The target was a DUF1828 domain-containing protein: MKKDEIELLGQAIGNYVAKSTKTIWVDKKTMQIATMMIDAYGDTVYVWVEEDGDHCRVSDGGRILFKLDPNEEDHELNETAEEIAVGSGYEFDEDHFEIYVDVDQQNLAQAVMKLAQLQVAISYLG

The starting nanobody, numbered sequentially along its chain, was: DVQLQASGGGSVQAGGSLRLSCVASQNIAEFARLGWYRQVPGSQRERVALIQKRFIFYAGSVEGRFTISRDNAKNSIYLQMNNLKPEDSAVYYCRAASGSSYWGQGTQVTVSS

The two are predicted to dock like this:
């Protein structure tokens, strides 16, 4: 395969991701992102981005553990999810069962996509 | 010691609406999570709707039909239930949580076909 043909495929993949990503403001500072990723339940993976000055918080809102542990009683599951999140460079909020990270603008897209991947991975713990 | 008083249940025909209310004895703004749950005898209690921070989540079976809301001035949590179905029949419990969980006493919803 020629170098030009490979590069065109890479661009096509990137364009598909861009076209498949939907963004909407849910309030003055918070954007909801519908990613192209699908979790173990067959559901669209969402990520939220909240602006806070020169930083952004990238968060799952606690949605993945809301789905996996609806009774909030599976402490082993929650510990495993926390270990996976922390091992991937994310923070875990025990009060909201929320996976998040604070990043600057230049790292925002990477943090969104990595958190989407993390939600997919965690969804298979169920 | 937080007290939650649930009300607004009753009997209704399928397709009808009900609005549940839950009044707290303390300021509800202090709780990390506010929610409604339901239980049919012999089954596990299931989460119906949750408010945490600015996020609102619904069980798939009620999404689009139920709306959870809060009124901090009245220390109240609400569940507006529209287009009710017989499978929505259950005892509905409100919950407020911030480490410890506090539960309302429940209010019966009965939906006839």
């Amino acid at each position: 395969m020629k170098k030009d043909e490979i590069e065109l495929l890479g661009q096509a993949i990137g364009n598909y991701v861009a076209k498949s990503t939907k963004t909407i403001w849910v309030d003055k500072k918070t954007m909801q992102i519908a990613t192209m990723m699908i979790d173990a339940y067959g559901d669209t993976v969402y990520v939220w981005v909240e602006e806070d000055g020169d930083h952004c918080r990238v968060s799952d809102g606690g949605r993945i553990l809301f789905k996996l542990d609806p009774n909030e009683e599976d402490h082993e599951l929650n510990e495993t999810a926390e270990e996976i999140a922390v091992g991937s460079g994310y923070e875990f909020d025990e009060d909201h069962f929320e996976i998040y990270v604070d990043v600057d603008q230049q790292n925002l897209a990477q943090a969104v996509m990595k958190l989407a991947q993390l939600q997919v991975a965690i969804s298979y713990l169920g | 010691d937080v007290q939650l008083q649930a009300s607004g249940g009753g009997s209704v025909q399928a397709g009808g609406s009900l609005r549940l209310s839950c009044v707290a004895s303390q300021n509800i703004a202090e709780f990390a999570r506010l929610g409604w749950y339901r239980q049919v005898p012999g089954s596990q209690r299931e989460r119906v709707a949750l408010i945490q921070k600015r996020f609102i989540f619904y069980a798939g079976s009620v999404e689009g039909r139920f709306t959870i809301s809060r009124d901090n001035a009245k220390n109240s949590i609400y569940l507006q239930m529209n287009n009710l179905k017989p499978e929505d029949s259950a005892v509905y419990y409100c919950r407020a949580a911030s480490g410890s969980s506090y539960w309302g006493q429940g209010t019966q919803v009965t939906v006839s076909s």

All structures and outcomes here were computed predictions rather than measurements, and real binding may differ.

The first mutant, Arg54Tyr/Phe57Asn, changed two residues in the binder's CDR2. Neither had assignable contacts, because the starting design could not be placed reliably on the target. The mutant scored far above the start and became the baseline on which further mutations were made. Tyr54 packed against target Thr30, Trp48 and Gly61, and Asn57 against target Phe66. An aromatic ring may have suited the surface around Trp48 better than a flexible, charged arginine, but the two mutations' contributions could not be separated.

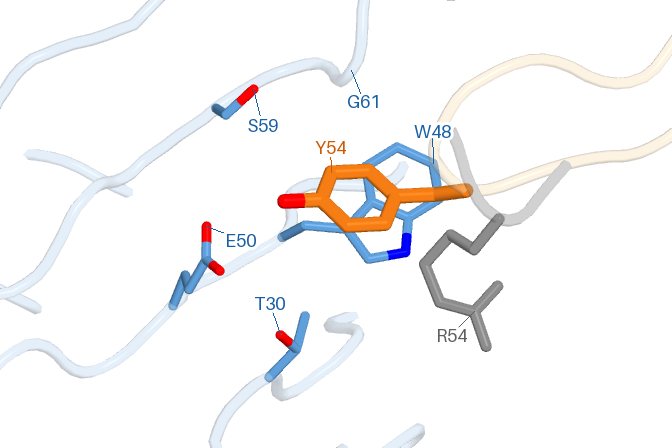
Arg54Tyr is shown near target Thr30, Trp48 and Gly61 with the designs superimposed, the old side chain in gray, the new one in orange and target residues in blue. In every panel, a dashed line is a polar contact in that particular model; the discussion ignores those that don't recur across predictions.

Arg33Ile/Leu50His replaced two binder residues that rested on target Phe66. Arg33, in CDR1, also lay against target Phe97 and formed a salt bridge with Glu72, while Leu50 belonged to CDR2. The predicted effect was strongly negative, and no reliable pose remained. Losing the charge pair, putting a more polar residue beside Phe66, or both could have been responsible.

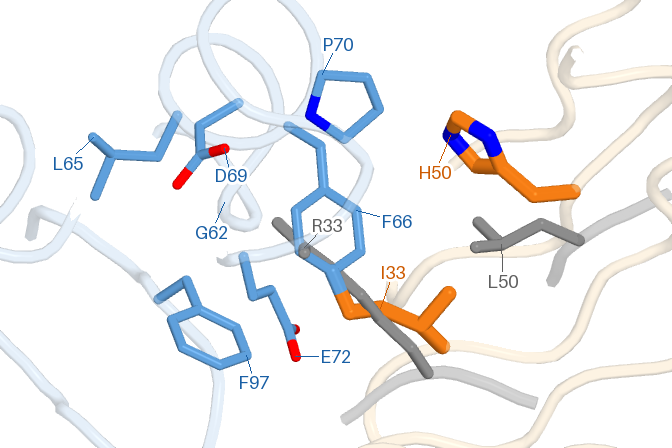
Arg33Ile/Leu50His is shown with target Phe66, Glu72 and Phe97.

Arg33Ile was then made alone, altering the same contacts with target Phe66, Glu72 and Phe97 while keeping binder Leu50. It scored far below the baseline. This mutation was thus enough to leave the complex undefined, probably because a short, branched hydrocarbon could neither span those residues nor pair with the glutamate.

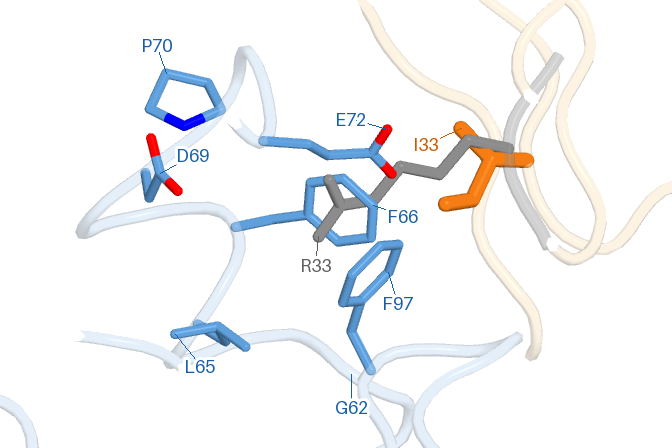
Arg33Ile is drawn among target Phe66, Pro70, Glu72 and Phe97.

In CDR3, Arg95Tyr/Ser98Arg changed binder Arg95, which also formed a salt bridge with target Glu72, and binder Ser98, which hydrogen-bonded to the backbone of target Asp95. The pair was predicted to be highly deleterious. The binder had no dependable placement, perhaps through loss of the salt bridge or through crowding by the new arginine. Neither mutation was tested alone.

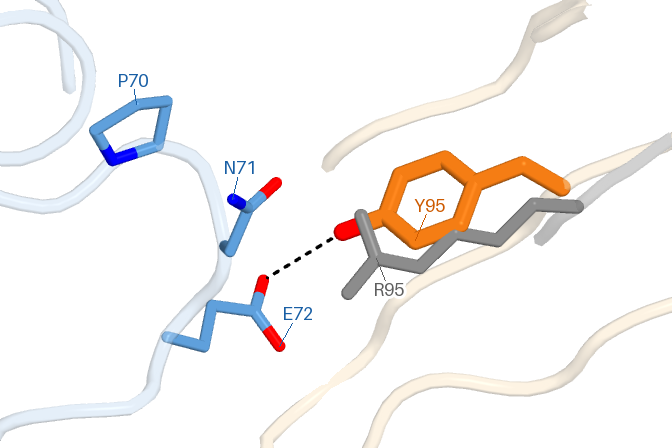
Arg95Tyr appears beside target Pro70, Asn71 and Glu72.

Tyr54Leu/Gly99Arg involved two binder loops. Tyr54 lay on target Thr30, Trp48 and Gly61, and Gly99 in CDR3 shared a backbone hydrogen bond with target Asp95. This mutant scored far below the baseline and gave no trustworthy pose. Leucine may have covered the tyrosine's patch poorly, and arginine may have strained or crowded CDR3.

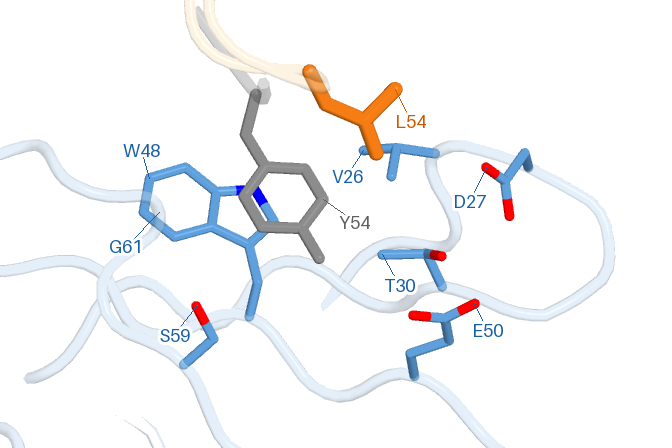
Tyr54Leu is shown with target Thr30, Trp48 and Gly61.

Ala32Gly removed a CDR1 methyl group that sat against target His96 and Phe97. It was predicted to be roughly neutral and was not carried forward. Gly32 made a backbone hydrogen bond with target Asp95, and binder Gln52 gained a bond to the backbone of target His96. Meanwhile, binder Ser98 and Gly99 lost their bonds to Asp95, so gains and losses apparently offset each other.

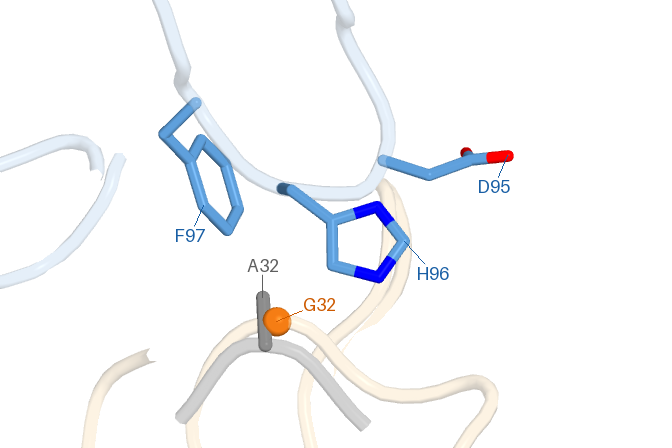
Ala32Gly is drawn next to target Asp95, His96 and Phe97.

Tyr54Lys put a flexible, positively charged side chain in place of the ring on target Thr30, Trp48 and Gly61. The predicted effect was large and negative, with the binder's position left uncertain. Like the starting arginine, lysine probably made a poor substitute for a broad, uncharged aromatic face.

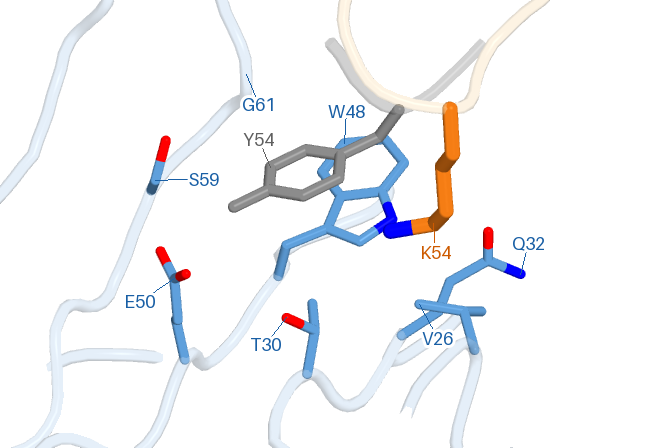
Tyr54Lys is shown in superimposed designs near target Thr30, Trp48, Glu50 and Gly61.

The neighboring binder residue, Phe55, packed against target Arg63 and Phe66. Mutating it as Phe55His was predicted to be strongly deleterious, and no credible pose emerged. Histidine kept a ring, but a smaller and more polar one, which suggested that this contact depended on hydrophobic surface.

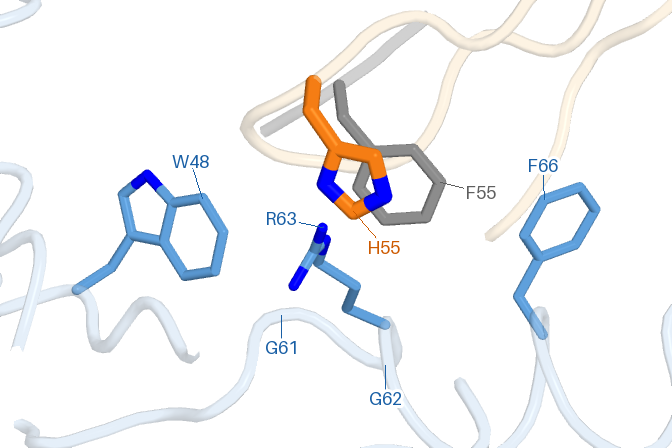
Phe55His appears with target Trp48, Arg63 and Phe66.

Asn57Ser shortened the CDR2 residue that had touched target Phe66 since the first mutant. It scored far below the baseline, with no settled placement. Serine may have been too short to keep that contact, or asparagine may have supported the loop's shape. The contact alone did not explain so large an effect.

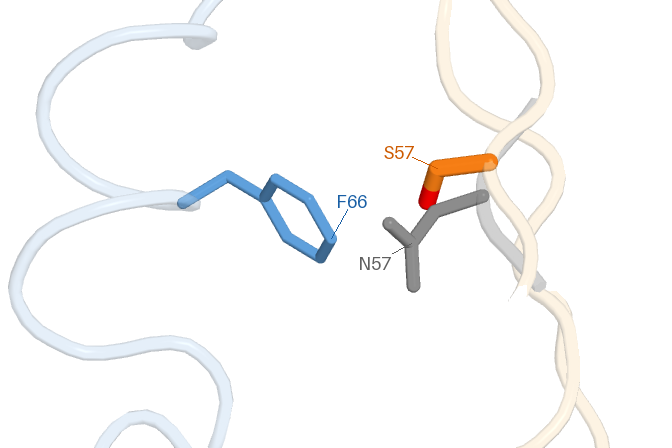
Asn57Ser is shown beside target Phe66.

Arg33Tyr placed an aromatic ring where the arginine met target Phe66 and Phe97 and paired with Glu72. A strongly negative effect was predicted, and the complex could not be modelled with confidence. Although tyrosine can pack well against phenylalanines, it seemingly could not replace the arginine's charge and flexible reach.

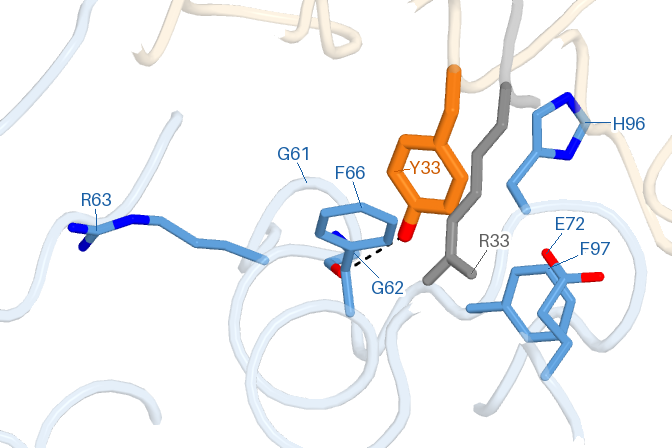
Arg33Tyr is drawn with target Phe66, Glu72, His96 and Phe97.

Ser101Ala removed a hydroxyl from a CDR3 residue that had no consistent contact with the target. The mutant scored above the baseline and replaced it. Ala101 only grazed target Glu72, but binder Arg33 gained a hydrogen bond to the backbone of target Pro70, and binder Tyr37 gained one to target Asn71. The benefit was probably indirect, arising from a closer fit against this target loop.

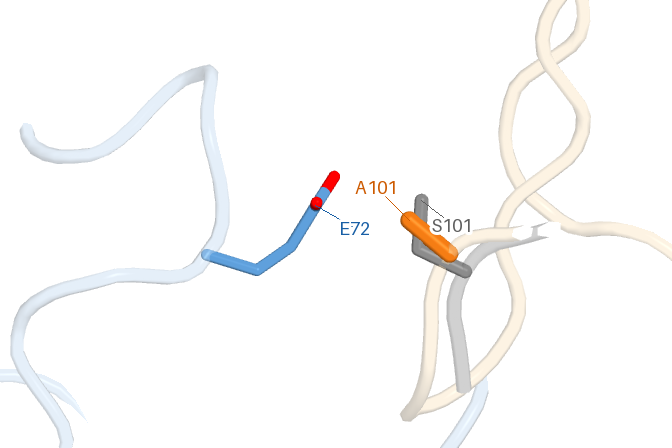
Ser101Ala is shown near target Glu72.

On the baseline that now carried Ala101, Tyr54Gly removed the whole side chain lying on target Thr30, Trp48 and Gly61. This was predicted to be highly deleterious. No reliable pose was found, plausibly because glycine left the patch uncovered and made CDR2 more flexible.

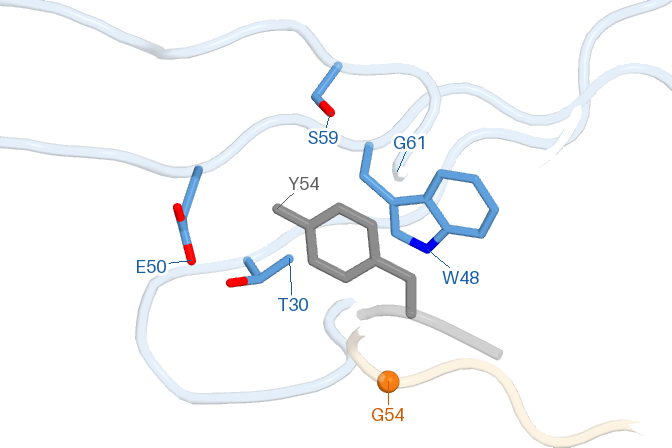
Tyr54Gly appears in superimposed designs with target Thr30, Trp48 and Gly61.

Tyr54Asn presented a small polar amide to those same target residues. It scored far below the baseline. The binder shifted, and Asn54 made only glancing contact with target Asp27 and Thr30. Binder Ala32 and Arg33 picked up contacts with target Asp95, and binder Arg47 bonded to the backbone of target Phe66. However, Ala32 left target Phe97, and Arg33 lost its packing on Phe66 and its bond to target Pro70. The tyrosine therefore seemed to help hold CDR1 in register as well.

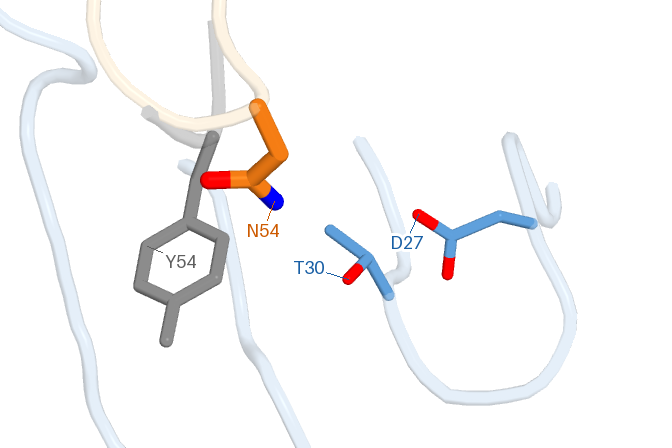
Tyr54Asn is shown in superimposed designs near target Asp27 and Thr30.

Tyr54Leu, now without a mutation at binder position 99, set an aliphatic side chain in place of the ring on target Thr30, Trp48 and Gly61. Its predicted effect was strongly negative, and the binder's placement became unclear. Hydrophobicity alone appeared insufficient here, perhaps because leucine lacked the tyrosine's flat shape, length and hydroxyl.

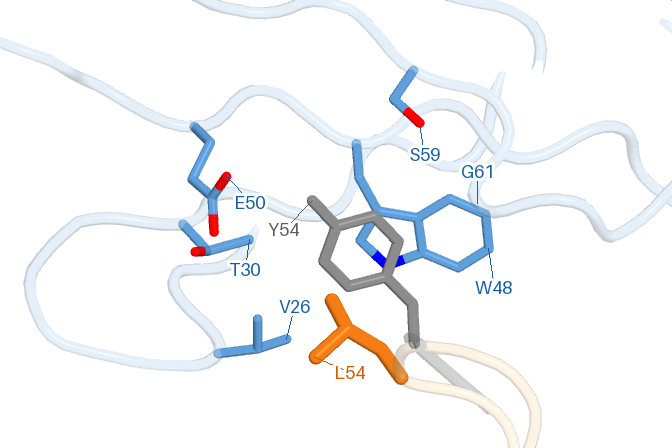
Tyr54Leu is drawn in superimposed designs with target Thr30, Trp48, Glu50 and Gly61.

Gly99Ala added a methyl group to the CDR3 residue whose backbone bonded to that of target Asp95. It was predicted to be beneficial and joined the baseline. Ala99 lightly touched target Asp95 and Phe97, while the hydrogen bonds to Asp95 from both this position and binder Ser98 disappeared. The contacts did not readily explain the gain, although alanine may have stiffened the loop.

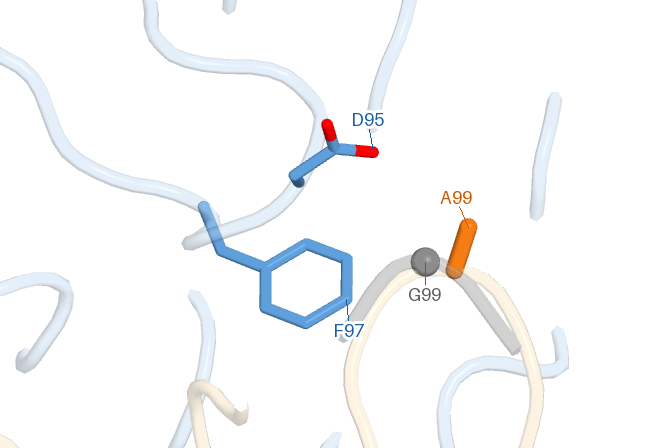
Gly99Ala appears beside target Asp95 and Phe97.

Tyr54Asn was repeated with Ala99 present. In this baseline, Tyr54 packed against target Thr30, Trp48, Glu50 and Gly61 and also hydrogen-bonded to Glu50. The mutant again scored far below the baseline. Asn54 only brushed target Thr30 and Glu50, and the binder shifted, gaining the same contacts elsewhere as before. Binder Ala32 lost target Phe97, and binder Arg33 lost target Phe66 and a bond to the Asp69 backbone. The recurring shift supported an anchoring role for the ring.

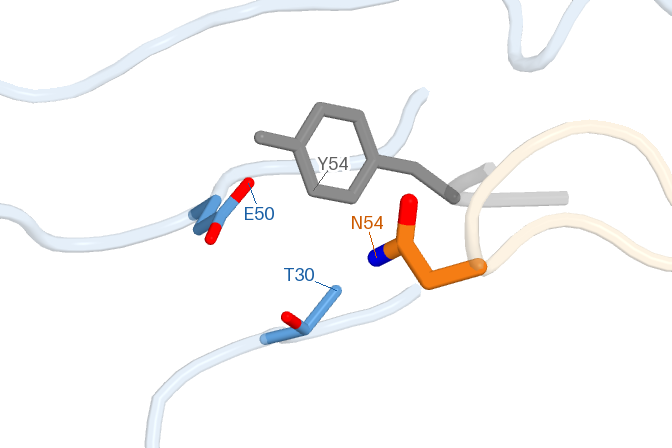
Tyr54Asn is shown in superimposed designs next to target Thr30 and Glu50.

Arg33Gln substituted a neutral amide for the arginine, which packed against target Phe66 and Phe97, paired with Glu72 and bonded to the backbones of Asp69 and Pro70. The predicted effect was large and negative, leaving no dependable pose. Glutamine could still donate hydrogen bonds, so the missing charge and length were the likely causes.

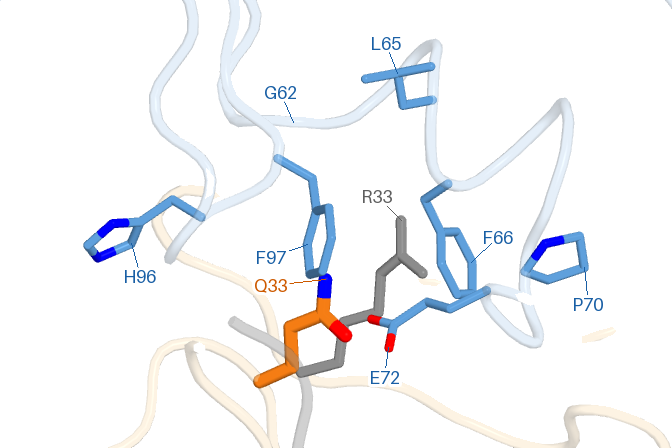
Arg33Gln is drawn among target Phe66, Pro70, Glu72 and Phe97.

The best design overall was Arg54Tyr/Phe57Asn/Gly99Ala/Ser101Ala. It scored far above the start, although its interface was predicted with only moderate confidence. Its sequence was: DVQLQASGGGSVQAGGSLRLSCVASQNIAEFARLGWYRQVPGSQRERVALIQKYFINYAGSVEGRFTISRDNAKNSIYLQMNNLKPEDSAVYYCRAASASAYWGQGTQVTVSS

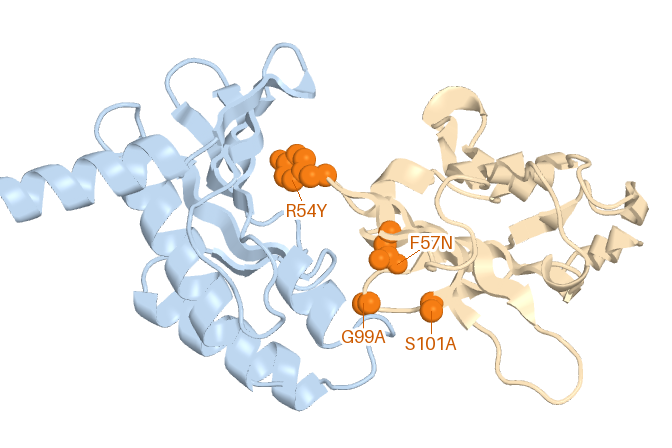
The whole final complex is shown with the target in pale blue, the binder in pale orange and the side chains that differ from the start as orange spheres.

The predictions favored a binder anchored by Tyr54 and Arg33. Position 54 called for tyrosine, with its ring across target Thr30, Trp48 and Gly61 and a hydrogen bond to target Glu50. Leucine, lysine, asparagine and glycine all scored far below it, and other aromatics were untested. Position 33 called for a long, positively charged side chain that could lie against target Phe66 and Phe97 while reaching Glu72, a role that isoleucine, tyrosine and glutamine did not fill.

Binder Arg47, Leu50, Phe55 and Asn57 also surrounded target Phe66, with phenylalanine strongly preferred to histidine at 55 and asparagine to serine at 57. Binder Arg95 and Lys53 formed salt bridges with target Glu72 and Glu98, respectively, and binder Gln52 bonded to the target backbone at Gly61 and His96, though none of these was mutated alone.

Room for improvement lay at the edge of the interface, where alanines at CDR3 positions 99 and 101 were favored and the hydrogen bonds to target Asp95 appeared dispensable. Overall, the predictions favored small changes there and disfavored removing the positive charge facing Glu72 or replacing the CDR2 rings at 54 and 55 with smaller, more polar or charged side chains.